# Nanobody design against a Methanolobus DUF2240 family protein

The site on this Methanolobus DUF2240 family protein posed a problem of mixed chemistry. Greasy side chains lay among charged ones on a largely helical surface, so a nanobody had to shield the former from water without burying the latter unpaired. Structures and outcomes alike were computed rather than measured, with each change judged from a modelled complex.

Target sequence: MDELMLVAATPFKRNNKKSLSIKDFEFVLSFDMKWMAPDAASKIRDKAIGAHLLKFEGAELIPAFDISKIEIPHGFKPSGSLFQERSIIEDIIAMIVASCGKNTKDTIVMINKKQEELGDLVDIEVAGLLVAREIGCNIDSIYDRVFDKVFRTGEKST

Starting nanobody: QVQLVESGGGLVQAGGSLRLSCAASGSIFRIGMSGWYRQAPGKQRDFLAVILDPRFTFYADSVKGRFTISRDNAKNTAYLQMNSLKVEDTAVYYCAAKFPSGSSESYWGQGTQVTVSS

Co-folded model of the target and the binder:
Amino acid sequence: MDELMLVAATPFKRNNKKSLSIKDFEFVLSFDMKWMAPDAASKIRDKAIGAHLLKFEGAELIPAFDISKIEIPHGFKPSGSLFQERSIIEDIIAMIVASCGKNTKDTIVMINKKQEELGDLVDIEVAGLLVAREIGCNIDSIYDRVFDKVFRTGEKST
Amino acid sequence: QVQLVESGGGLVQAGGSLRLSCAASGSIFRIGMSGWYRQAPGKQRDFLAVILDPRFTFYADSVKGRFTISRDNAKNTAYLQMNSLKVEDTAVYYCAAKFPSGSSESYWGQGTQVTVSS
């Protein structure tokens, strides 16, 4: 059972409702359950939407899975790893492994070699995109995340 | 100290074409990355395209096949050729540039308006 799925189901099961406002969803995770701060609850909401576990119907959140099939284990509490953002390079590696059947170690070696071949001219995430292209691995869906990080991290007005 | 200036925006009918230019001070496009983003009212800036070295280009799915990024290193200018424009392409278009890895600095122009009428 996916930890994120358990966390996303909890506000709906606790309130015995099929839809919740953003505020009520986050209130359950932060105030009622005391699992996280309110801003972390917003990030978990967004993570769950990105993982296709939640969706909006109008202004309210609904589960995109059958919450009646979900049993929350006794004493369940989200682990610290749920709150860690997976780095973009980790996602690139996972996507290459899943899409092209490479193992993680070999994928890391290829990416490091590609970055070294290009000198210090590219970020490791960009080297990962180039490796994926070379081996015919389609990870185009991650381009916006990579380049948003590359360009927006040091953003300055002219 | 890099400054980026976009030009080439304007009003165009749906199905038409525009070519945006981004002139940069310094040599940033020769040794770094250049990109194009756009922002419609009330939305965040959306990635469109990036060029790294003339051989490596990356495009958002929404513009593949319609938009082409290029650059002219001698003129220190990046371009975005936009064909088959749609009303949904209406936005302010921003040029971006970044020096090689290890730099925290990225540079943005002030934007050029593109309006696509039906």

Numbering runs sequentially along each chain rather than by an antibody scheme. All mutations were in the nanobody, and each candidate was built on and compared with the parent sequence, the best design up to that point.

## S34→D, L52→P and F58→V

The candidate carrying S34→D, L52→P and F58→V was predicted to be a severely compromised binder, and it could not be placed reliably on the target. In CDR2, F58 had rested against target L129, L130, R133, Y143 and F147, and L52 against target V122. Valine probably underfilled the first site, although a backbone-restricting proline or a new charge in CDR1 near target F151 could also have hurt.

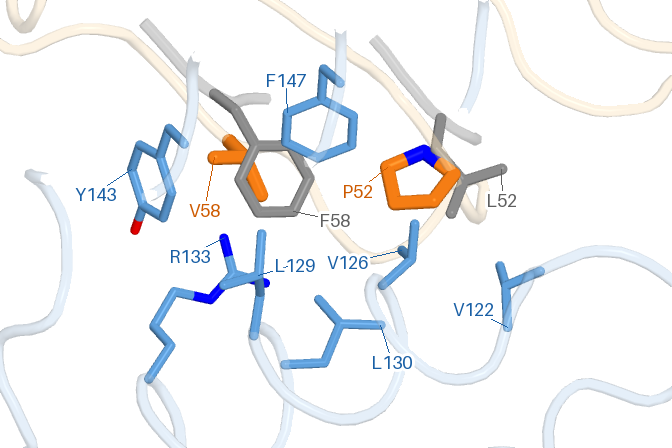
F58→V and L52→P near target V122, L130, Y143 and F147, with old side chains gray, new ones orange and target residues blue. Only one of the repeated predictions is pictured each time, with dashes for its possible hydrogen bonds; the discussion ignores those that don't recur across predictions.

## F58→T, E105→L and S106→G

With F58→T, E105→L and S106→G in the sequence, predicted affinity was much lower, and no dependable complex emerged. Threonine was small and polar for the patch that F58 had covered. In CDR3, glycine removed the S106 side chain, which had lain against target F151 and hydrogen-bonded to its backbone. E105 had lacked a regular partner.

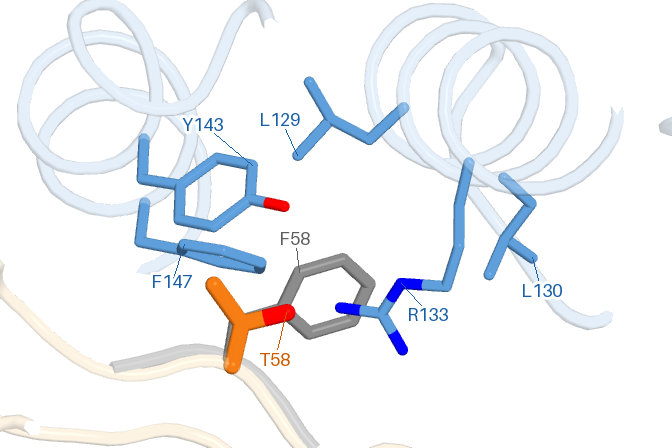
F58→T laid onto the parent's pose, beside target L129, L130, R133, Y143 and F147.

## F56→M, P100→M and E105→D

Modelled binding by the F56→M, P100→M and E105→D candidate trailed far behind that of the parent sequence, leaving its placement uncertain. F56 in CDR2 had leaned on target L130, while P100 in CDR3 had only grazed target L121. These modest contacts did not explain so large a drop.

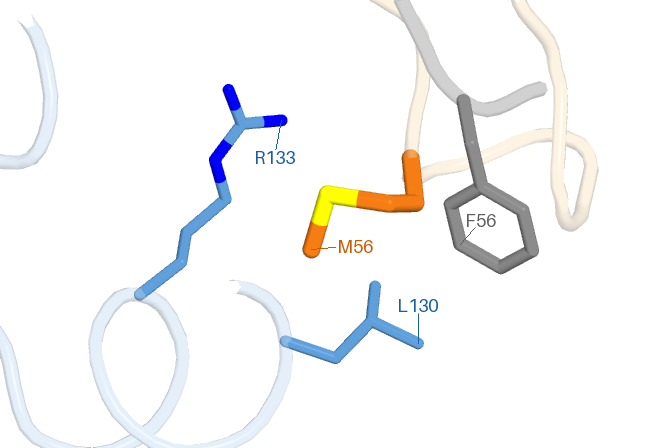
F56→M beside target L130 and R133.

## F58→V, S101→K and S106→D

Incorporating F58→V, S101→K and S106→D was predicted to reduce affinity sharply, with no trustworthy binding geometry. S101 in CDR3 had hydrogen-bonded to target D123 and the backbone of V122. Aspartate at 106 could not donate the hydrogen bond that serine had probably offered the target F151 backbone. With the F58 ring also gone, several causes were plausible.

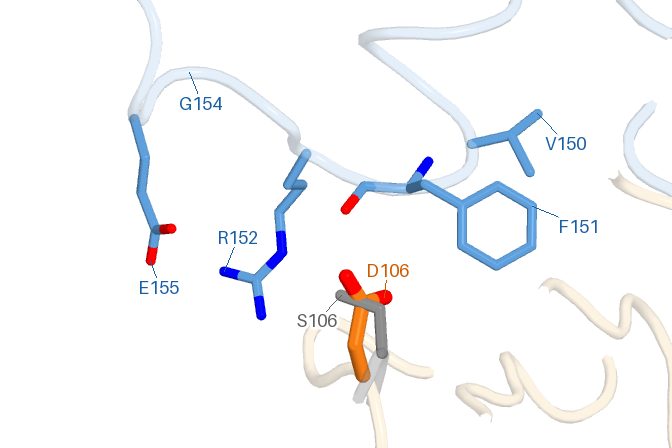
S106→D near target V150, F151, R152 and E155.

## D53→F and S106→A

Versus the parent sequence, the D53→F and S106→A candidate was predicted to be much the weaker binder, and its position was unresolved. D53 in CDR2 had made no lasting contact. Alanine is serine without the hydroxyl, so losing the hydrogen bond to target F151 was the simpler explanation, though F53 could have disturbed its own loop.

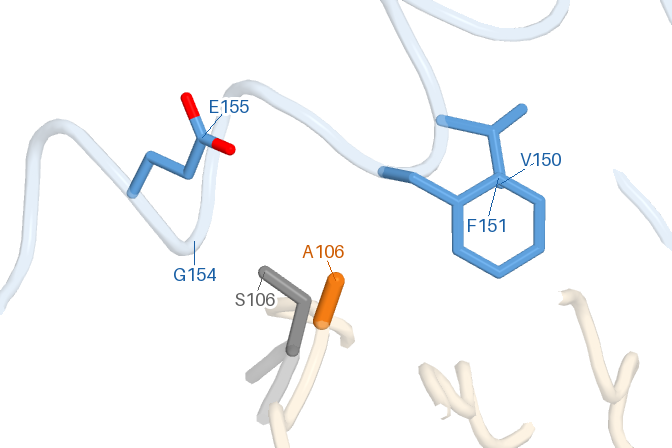
S106→A near target V150, F151, G154 and E155.

## P100→V, S104→V and S106→I

The P100→V, S104→V and S106→I candidate behaved in the models as a badly compromised binder, without a credible arrangement on the target. In CDR3, P100 and S104 had merely brushed target L121 and T153. Isoleucine at 106 offered target F151 more hydrocarbon but no hydroxyl, suggesting that greasiness could not replace the polar contact.

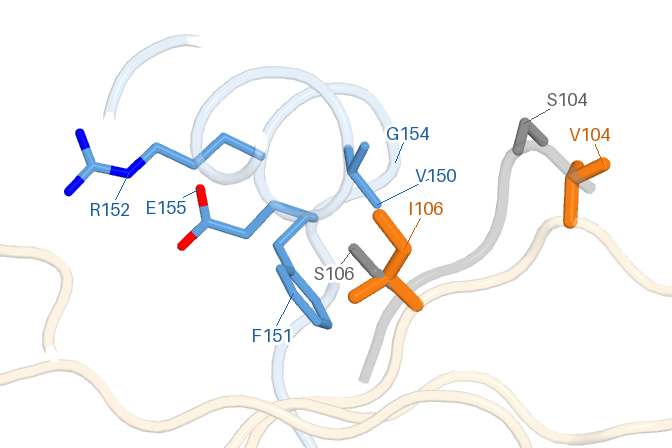
S106→I and S104→V laid onto the parent's pose, near target V150, F151 and R152.

## F58→Y and E105→I

Once F58→Y and E105→I were present, expected affinity was far lower, and the complex was poorly defined. Tyrosine kept the ring but added a hydroxyl, which may have been unwelcome among target L129, L130 and F147. Alternatively, E105 may have mattered to CDR3 despite having no consistent target contact.

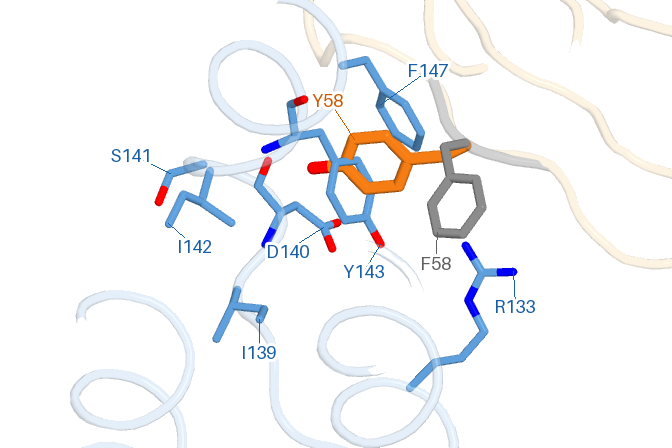
F58→Y laid onto the parent's pose, near target R133, D140, Y143 and F147.

## F58→I, Y59→F and S101→E

Computed binding by the F58→I, Y59→F and S101→E candidate fell well short of the parent's, with no reliable placement. Isoleucine was hydrophobic but lacked the broad, flat face of F58. Glutamate at 101 may also have repelled target D123, the serine's former partner. Y59 in CDR2 had only skimmed target Y143.

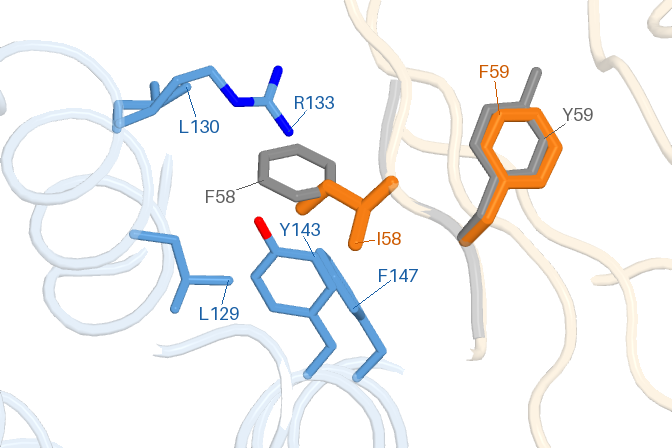
F58→I and Y59→F beside target L129, L130, R133, Y143 and F147.

## F56→S, P100→I and S104→K

Incorporating F56→S, P100→I and S104→K was predicted to boost affinity. K104 formed a salt bridge with target D123, where serine had only brushed target T153. S56 gave up the close contact with target L130, and I100 had no steady partner. Elsewhere, nanobody M33 gained contact with target F147 and F151, and nanobody K98 hydrogen-bonded to the target V150 backbone. Charge pairing or closer seating could have helped, but no mutation was isolated. All three were carried forward in the new parent sequence.

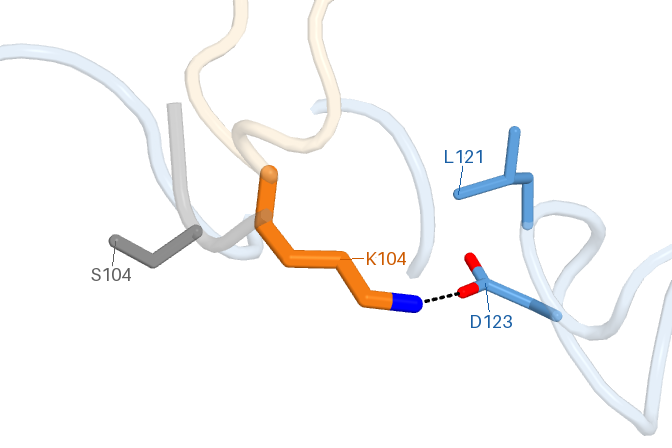
S104→K near target L121 and D123, with the old nanobody laid onto the new pose.

## F58→V, Y59→S and E105→Y

Against the updated parent sequence, the F58→V, Y59→S and E105→Y candidate was expected to be a far weaker binder, and it found no convincing position. Y59 and E105 had made only glancing contact with target Y143 and G154, so stripping the ring from position 58 again seemed the likeliest cause.

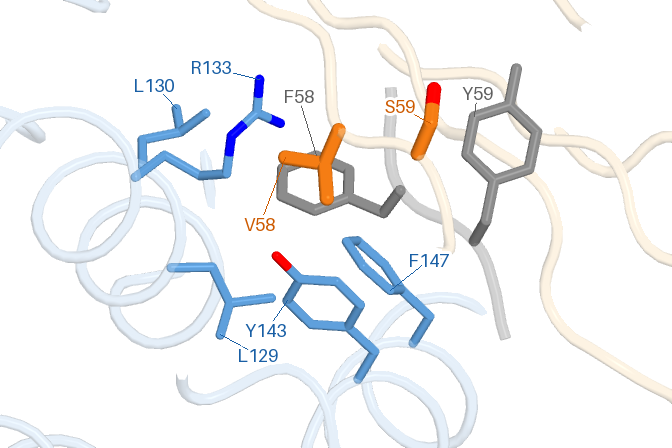
F58→V and Y59→S beside target L129, L130, R133, Y143 and F147.

## S56→M, G102→D and S106→G

The S56→M, G102→D and S106→G candidate was modelled as a heavily compromised binder. M56 reached target L118 and L130, while D102 in CDR3 found no partner. S106 had hydrogen-bonded to the backbone of target F151, T153 and G154, but glycine held no stable contact. The nanobody shifted, and its K104 lost the bridge to target D123. The added hydrophobic contact apparently could not offset the loss of these polar anchors.

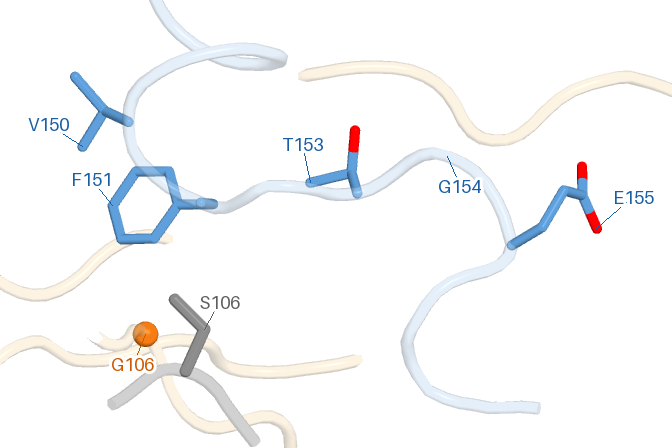
S106→G near target V150, F151, T153 and G154.

## M33→I and I100→R

With M33→I and I100→R in place, predicted affinity was higher. In CDR1, I33 kept methionine's contacts with target V150 and F151 but not those with V126 and F147. R100, like isoleucine, had no regular partner. Framework W108 gained a hydrogen bond to the target F151 backbone, while nanobody K98 lost contact with F151 and K104 lost its salt bridge.

That bridge was therefore dispensable. A stiffer side chain at 33, or a positive charge near an acidic surface, may have helped, but the contacts did not settle it. Both mutations joined the parent sequence.

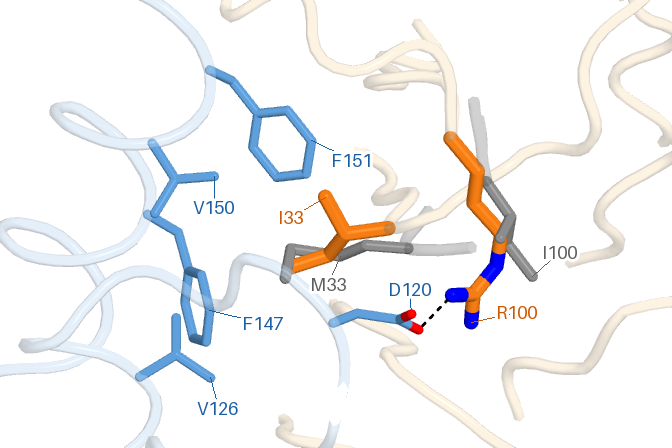
M33→I and I100→R near target D120, V126, F147, V150 and F151.

## G32→N, D53→F and K104→R

Predicted binding by the G32→N, D53→F and K104→R candidate trailed that of the parent sequence. N32 in CDR1 added a hydrogen bond to the target L121 backbone, F53 engaged nothing consistently, and R104 grazed target S157 instead of G154. Nanobody W108 lost its hydrogen bond to target F151, a loss that may have outweighed the new contact.

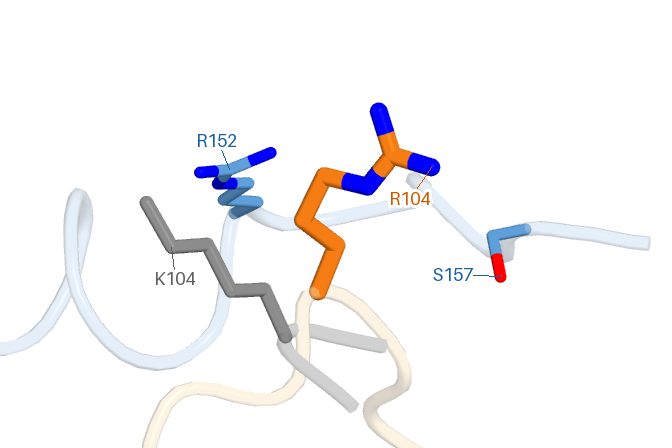
K104→R near target R152 and S157.

## F58→W and A96→G

Incorporating F58→W and A96→G was predicted to leave affinity about the same. Tryptophan kept all of phenylalanine's partners and also reached target V126, so the patch accepted a larger ring. In CDR3, glycine largely withdrew from target F151, and hydrogen bonds from framework Y37 to target D148 and from W108 to the F151 backbone disappeared. A gain and a loss may have cancelled. The parent sequence was kept.

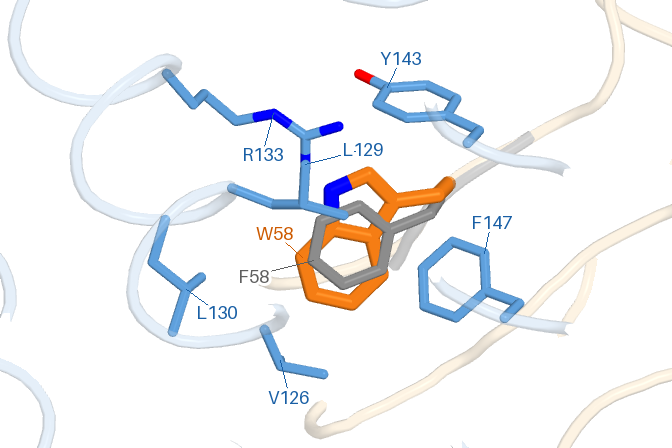
F58→W beside target V126, L129, L130, R133, Y143 and F147.

## Y59→F, S106→Q and Y107→R

Versus the parent sequence, the Y59→F, S106→Q and Y107→R candidate was probably much the weaker binder, judging by the prediction. F59 skimmed target Y143 as tyrosine had, and CDR3 position 107 stayed without a steady partner. Q106 lay against target F151 and R152 but lost the hydrogen bond to the F151 backbone, perhaps because its polar group sat on too long a side chain.

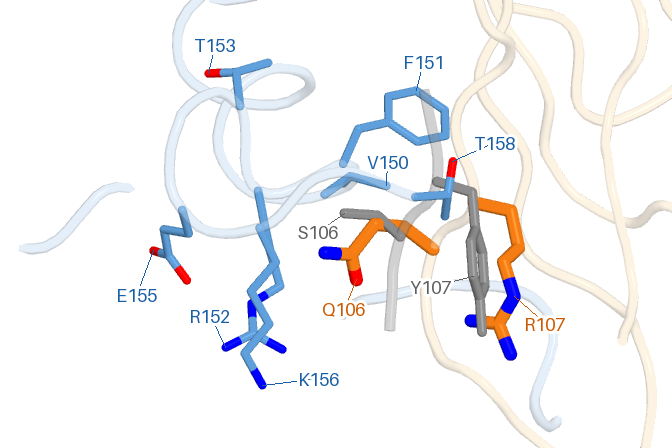
S106→Q and Y107→R near target V150, F151, R152 and E155.

## The final design and what the target wanted

The best design carried M33→I, F56→S, P100→R and S104→K. It was predicted to bind far better than the starting nanobody, with a confidently modelled interface.

Final sequence: QVQLVESGGGLVQAGGSLRLSCAASGSIFRIGISGWYRQAPGKQRDFLAVILDPRSTFYADSVKGRFTISRDNAKNTAYLQMNSLKVEDTAVYYCAAKFRSGSKESYWGQGTQVTVSS

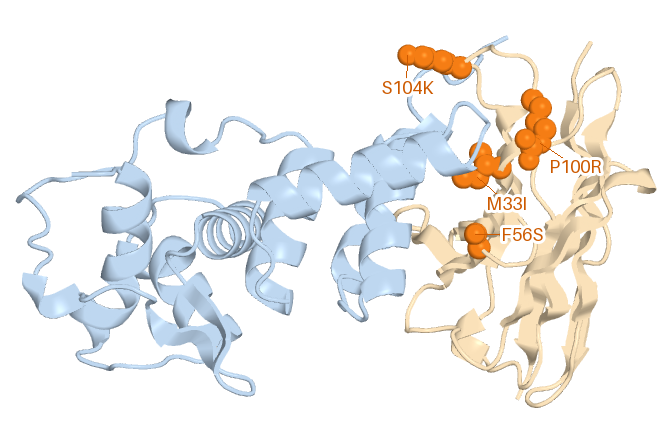
The whole final complex, with the target pale blue, the nanobody pale orange and side chains that differ from the start as orange spheres.

The predictions favored a broad, nonpolar ring at nanobody position 58, over target L129, L130, R133, Y143 and F147. Phenylalanine served and tryptophan was tolerated, whereas candidates with valine, isoleucine, threonine or tyrosine fared badly. They also favored serine at 106, small and able to hydrogen-bond to the target F151 backbone. Every replacement there accompanied a large predicted loss, although neither position was ever changed alone.

Around target F147, V150 and F151, the favored nanobody surface was hydrophobic, built from I33, Y37, F47, V50, A96 and W108. Nanobody Y37, K98 and W108 added hydrogen bonds to the target backbone, while T57 hydrogen-bonded to target R133 and K64 paired with target D140.

At the margins, the predictions accepted serine at 56 and positive charges at 100 and 104, with no lasting salt bridge required. On weaker evidence, they argued against methionine at 56, phenylalanine at 53, and changes to Y59, S101 or E105, all of which appeared only in poorer candidates.